How can a small protein grip a site that offers an open strand edge, greasy side chains and positively charged arginines side by side? Backbone groups need hydrogen-bond partners, nonpolar surfaces need cover, and charges are costly to take out of water. That is the problem posed by this UspA domain-containing protein from Acetobacteraceae.

Target: MRLLVPSDGSSTAQRAVAFALWLAQDRPTASIVLLNVQNRETLGLSDIDVATENERDLAERQSAKALHGAIKACEEAGIRFEVRSEFGPIGETIERVARDVQPDQIVMGTRGLGRVTGMLFGSTATGVVHRAHVPVTLVRPGMRLPEGARPGRPRNQGTARP

Starting binder, an 80-residue minibinder: MATARLLEILRARAKKTPSVSVVEIGGIVHVSFLVEDPDDPSRWRTVNVPFMEEDDPIPMDTDEDLERLARELLRLVGEQ

The predicted pose of the binder on its target:
Amino acid sequence: MRLLVPSDGSSTAQRAVAFALWLAQDRPTASIVLLNVQNRETLGLSDIDVATENERDLAERQSAKALHGAIKACEEAGIRFEVRSEFGPIGETIERVARDVQPDQIVMGTRGLGRVTGMLFGSTATGVVHRAHVPVTLVRPGMRLPEGARPGRPRNQGTARP
Amino acid sequence: MATARLLEILRARAKKTPSVSVVEIGGIVHVSFLVEDPDDPSRWRTVNVPFMEEDDPIPMDTDEDLERLARELLRLVGEQ
Repeated sequence: MRLLVPSDGSSTAQRAVAFALWLAQDRPTASIVLLNVQNRETLGLSDIDVATENERDLAERQSAKALHGAIKACEEAGIRFEVRSEFGPIGETIERVARDVQPDQIVMGTRGLGRVTGMLFGSTATGVVHRAHVPVTLVRPGMRLPEGARPGRPRNQGTARP
Repeated sequence: MATARLLEILRARAKKTPSVSVVEIGGIVHVSFLVEDPDDPSRWRTVNVPFMEEDDPIPMDTDEDLERLARELLRLVGEQ
């Protein structure tokens, strides 16, 4: 089982990582592809010249920062994972990576609009749903996972070793 | 259950979705939609939205809550 898990480092994205780990917990051959997507908008760049190497370095640093919590969660769970850092339109890039990686599903957070009066699903989540050709699971803010794998406690299988 | 009520509302309002279902996995209820592949209408894939039976952060206490949630879910999957 391979899961594609886009993460922007938000609390909702961290919930999606936790949900993906919960889905994978009893599958010794399971793997996760952690994906971060950067673009000029996420980097806060506008009207900046074409210093492509500068943008690449900035994107790499921001991607590493965004994925820090997700990487730690995968390491602590002892699951096989890889990291992908990409540049481009977010929804389109997620689908492109999905076609390349061939995951069994995409597990992602909704954009942090879990407010009672706000929309539940942001433009990224909607864009992925409309583009994806694999199953998509949308994890919402504030979700808590059940206490354990069936039929067990929430501890990860006796502390998987590196 | 609130998710059973939500399913009733979804099924009543969906125009032509062939499947909206509820599946419980490990104490988490998944509302699952079967949606056409955007590039191939002969292929289908699922869109899954997990909910907690208790203490879900989204309000699901009233019919108004459930109607609003149903509207959001149908918009997400392209139903109107």

Every structure and binding verdict here comes from computation, and none from experiment. The binder begins with its third strand paired along the target's Val136 to Leu138 and its second helix against the target's Leu120 and Phe121. Each round makes one substitution in the template, the best design so far.

Q: What does P59G, in a binder loop, do?

A: The variant is predicted to bind more weakly, so the template stands. Neither residue holds a steady contact with the target. Nearby, binder Met52 loses target Met143 and binder Ile58 loses target Arg140, though other contacts form. Glycine may loosen the loop, but that is an inference.

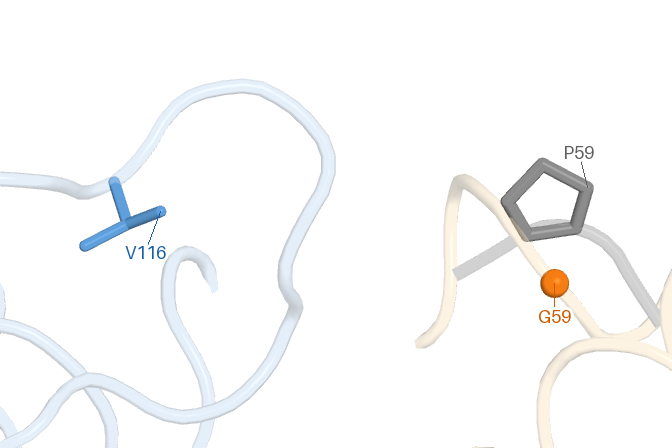
P59G near target Val116, with the old side chain gray, the new one orange and target residues blue. Each close-up shows one of several predicted models, with close polar atoms joined by dashes; the description keeps to bonds found in a majority of the models.

Q: How does P50L, in the third strand, fare?

A: It is predicted to bind more tightly and becomes the template. Proline packs against target Phe19, Thr137 and Met143. In a shifted pose, leucine covers Phe19, Thr137 and Val139 and makes backbone hydrogen bonds with both Leu138 and Arg140, where proline bonds only to Arg140. Leucine supplies the backbone NH that proline lacks, so it probably extends the strand pairing while keeping nonpolar cover.

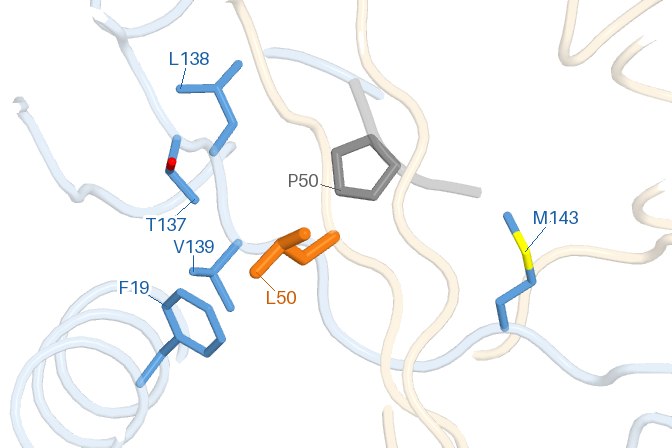
P50L with target Phe19, Thr137, Leu138, Val139 and Met143.

Q: What about A2V, in the first helix?

A: Predicted binding is essentially unchanged, and alanine stays. Neither side chain steadily touches the target, so the added bulk has nothing obvious to act on.

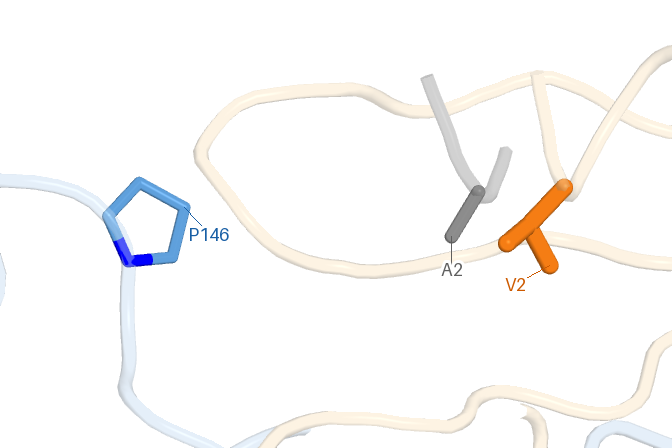
A2V with target Pro146.

Q: What follows from F51Q, in the third strand?

A: This design is predicted to bind far more weakly and is dropped. Phenylalanine lies against target Arg140 and Met143, whereas glutamine keeps only Arg140. A broad ring likely suits those long side chains better than a polar amide does. A new salt bridge from binder Glu54 to target Arg144 does not make up the difference.

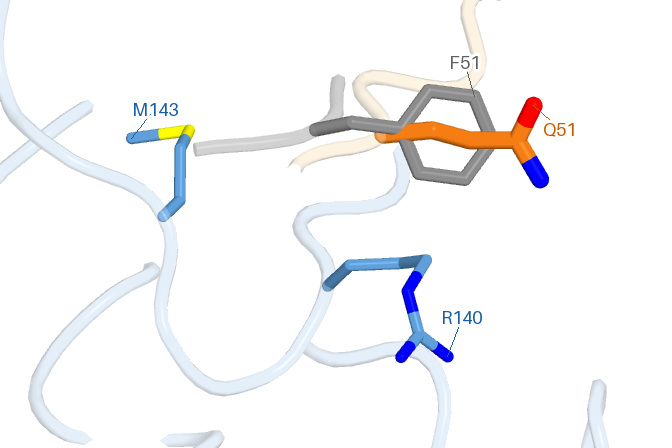
F51Q with target Arg140 and Met143.

Q: And if position 50 changes again, with L50T?

A: Threonine is predicted to bind more weakly, so leucine remains. Both backbone hydrogen bonds survive, but packing on target Thr137 and Val139 disappears, leaving only Phe19. Strand pairing alone seems insufficient, and the side chain probably needs leucine's nonpolar reach.

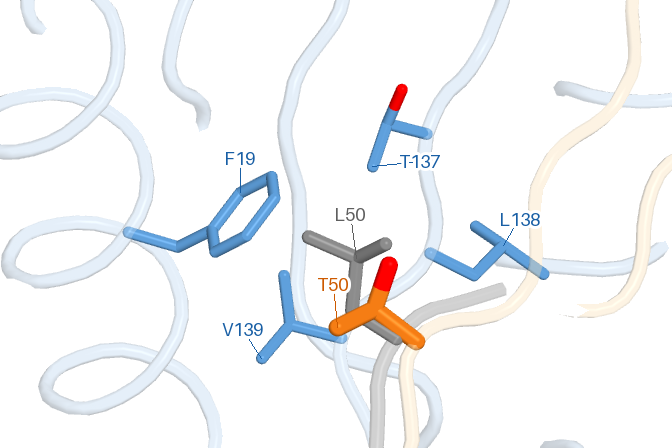
L50T with target Phe19, Thr137, Leu138 and Val139.

Q: What does L76E do in the second helix?

A: The binder is predicted to bind far more weakly, and the substitution is discarded. Leucine nestles among target Phe121, Thr126, Val129 and Leu138, with a backbone hydrogen bond to His130. Glutamate retains only the Phe121 packing and adds a hydrogen bond to Thr126. One such bond is probably poor payment for putting a charge in a greasy patch.

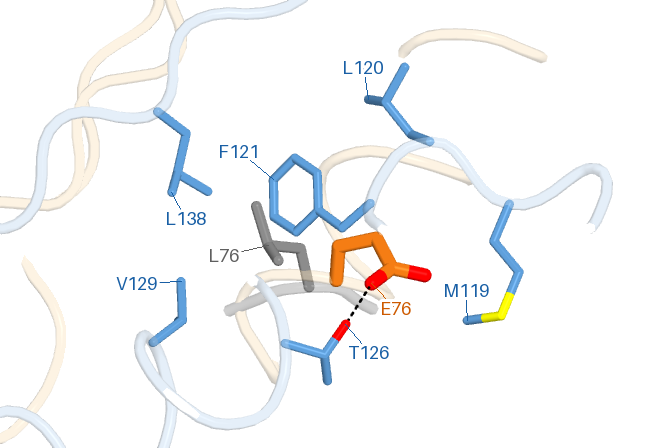
L76E with target Phe121, Thr126, Val129 and Leu138.

Q: Does reversing a charge in the first strand, E24R, matter?

A: The prediction stays about level, and so the template keeps glutamate. That residue only grazes target Leu145, Ala149 and Pro151, and arginine finds no lasting partner. Charge seems to count for little at this fringe.

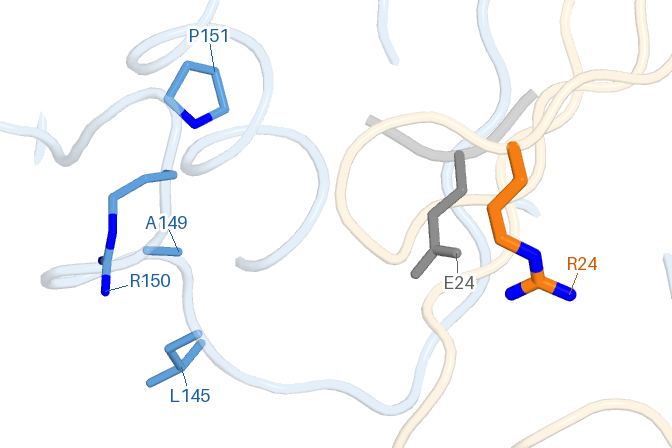
E24R with target Leu145, Ala149, Arg150 and Pro151.

Q: How does P38L, in a loop, compare?

A: It is predicted to bind more weakly and is set aside. Proline rests on target Arg131 and Ala132, while leucine reaches only Arg131. The compact ring may fit this spot better, or hold the loop in a suitable shape.

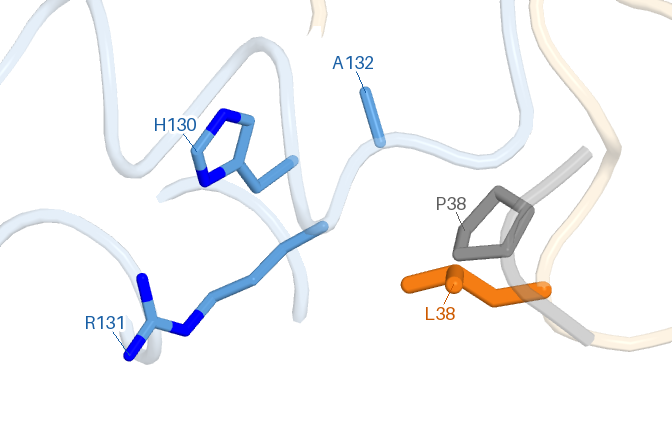
P38L with target His130, Arg131 and Ala132.

Q: What happens with N48H, in the third strand?

A: With histidine the design is predicted to bind more weakly, so asparagine stays. Both residues pair through their backbones with target Val136 and Leu138 and pack on Thr137. Only asparagine also hydrogen-bonds to Thr137, suggesting that its small amide has a geometry the ring cannot match.

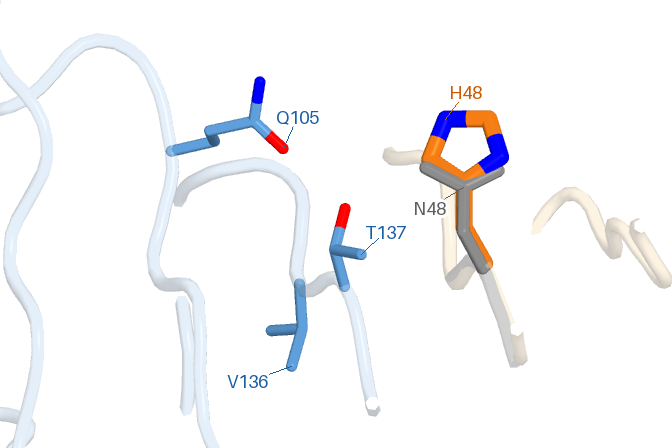
N48H with target Gln105, Val136 and Thr137.

Q: What is the effect of R75Q, in the second helix?

A: There is no appreciable change in predicted binding, and arginine is retained. It merely brushes target His130, and glutamine makes no steady contact. Although it neighbors binder Leu76, this position appears to contribute little.

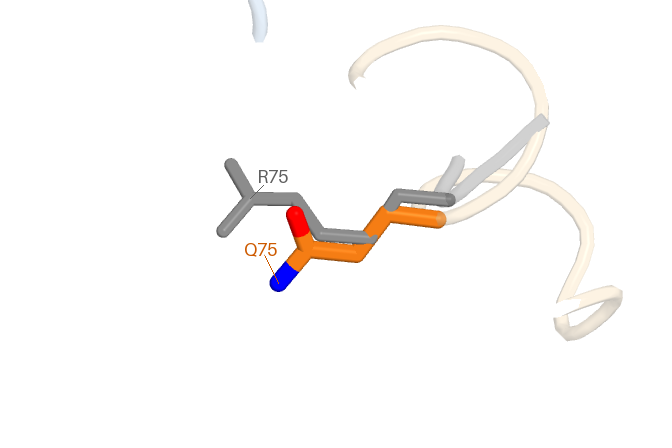
R75Q, with no target residue close enough to be drawn.

Q: What comes of P57D, in the loop after the third strand?

A: The variant is predicted to bind more tightly and takes over as the template. Proline only skims target Gly142, Met143 and Arg144, but aspartate forms a salt bridge with target Arg140. The pose shifts, and binder Asp55 bridges to the same arginine. Placing two carboxylates around that positive charge plausibly accounts for the gain.

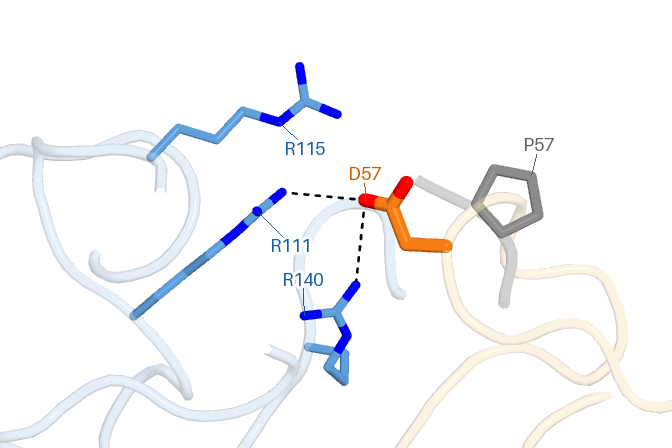
P57D with target Arg111, Arg115 and Arg140, the old binder laid onto the new pose.

Q: How does L50T behave in this template?

A: Here it is predicted to bind far more weakly, and leucine again stays. Leucine now packs on target Phe19, Thr137 and Met143, and threonine loses all three. It keeps the backbone pairing and adds a hydrogen bond to the backbone of target Leu138. As before, polar bonding seems unable to replace nonpolar cover.

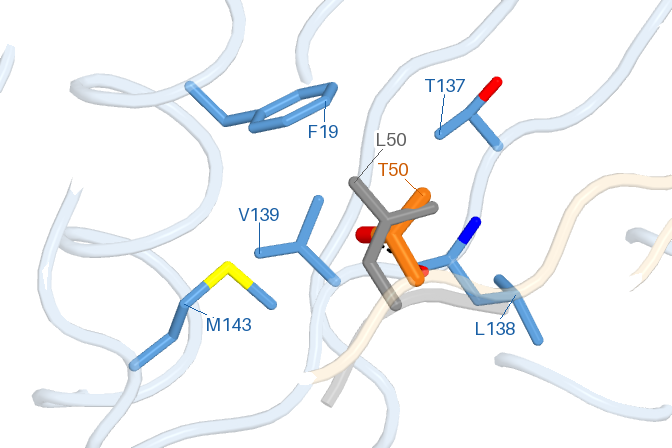
L50T with target Phe19, Thr137, Leu138, Val139 and Met143.

Q: What about M52Y, further along that strand?

A: Tyrosine is predicted to bind more weakly and is not adopted. Both residues pack on target Met143 and Arg144, so the contacts do not explain the result. Flexible methionine may simply settle there more easily.

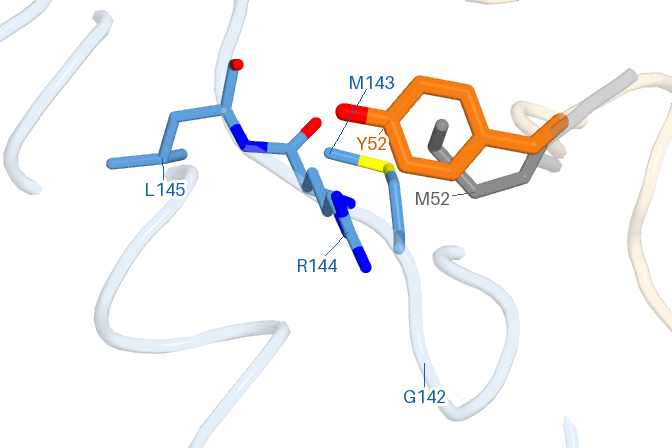
M52Y with target Gly142, Met143, Arg144 and Leu145.

Q: What does D56P, in the following loop, do?

A: This design is predicted to bind more tightly, making it the new template. Binder Asp56 bridges to target Arg140 in the starting design, but by now it has no steady contact, and neither does proline. The contacts offer no explanation, though proline might stiffen the loop between binder Asp55 and Asp57.

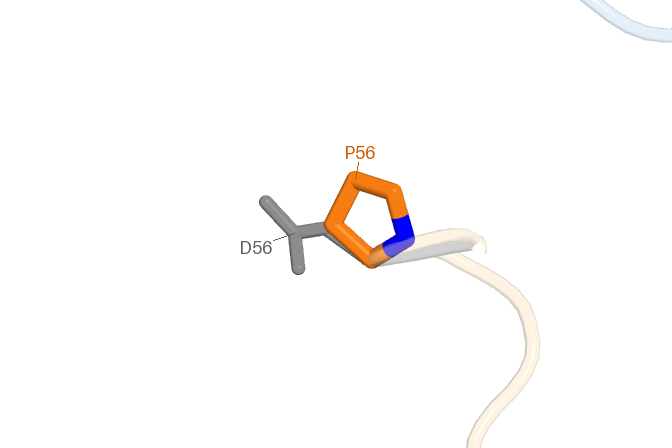
D56P, with no target residue close enough to be drawn.

Q: How does E72R, in the second helix, fare?

A: It is predicted to bind far more weakly, so glutamate is kept. Glutamate packs on target Leu120, whereas arginine ends up against Pro135 in a different pose. Extra positive charge may be unwelcome on this arginine-rich target, but with the binder repositioned, no single contact can be blamed.

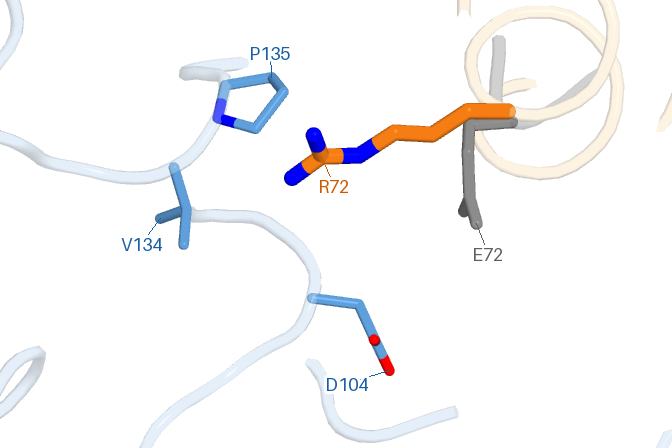
E72R with target Asp104, Val134 and Pro135, the old binder laid onto the new pose.

The best design carries P50L, D56P and P57D. It is predicted to bind far more tightly than the starting binder, and its interface is modelled with confidence.

Final binder: MATARLLEILRARAKKTPSVSVVEIGGIVHVSFLVEDPDDPSRWRTVNVLFMEEDPDIPMDTDEDLERLARELLRLVGEQ

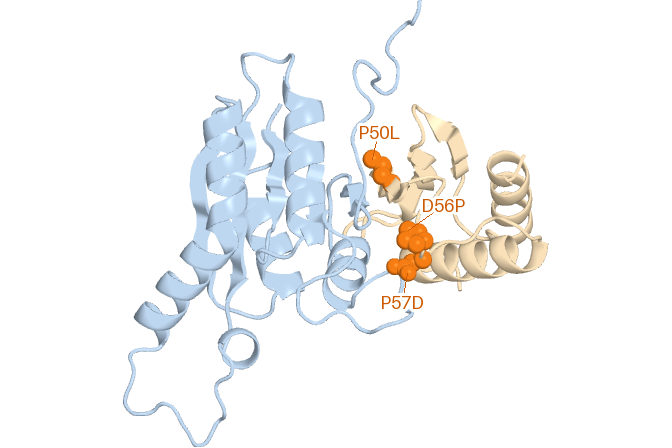
The whole final complex, with the target pale blue, the binder pale orange and side chains that differ from the start as orange spheres.

What, then, does this target want? The predictions favor a binder strand, residues 46 to 50, whose backbone pairs with target Val136, Leu138 and Arg140. Along and just beyond it, they favor asparagine at 48 to bond with target Thr137, leucine at 50 to cover Phe19 and Thr137, phenylalanine at 51 against Arg140, and methionine at 52 beside Met143 and Arg144. Binder Leu76 anchors the helix among target Phe121, Val129 and Leu138. In the loops, the models favor aspartates at 55 and 57 facing target Arg140, with proline at 38, 56 and 59.

They disfavor polar or charged replacements at binder positions 50, 51 and 76, rings at 48 and 52, and arginine at 72. The substitutions tried at 2, 24 and 75, which have little or no contact with the target, make no real predicted difference.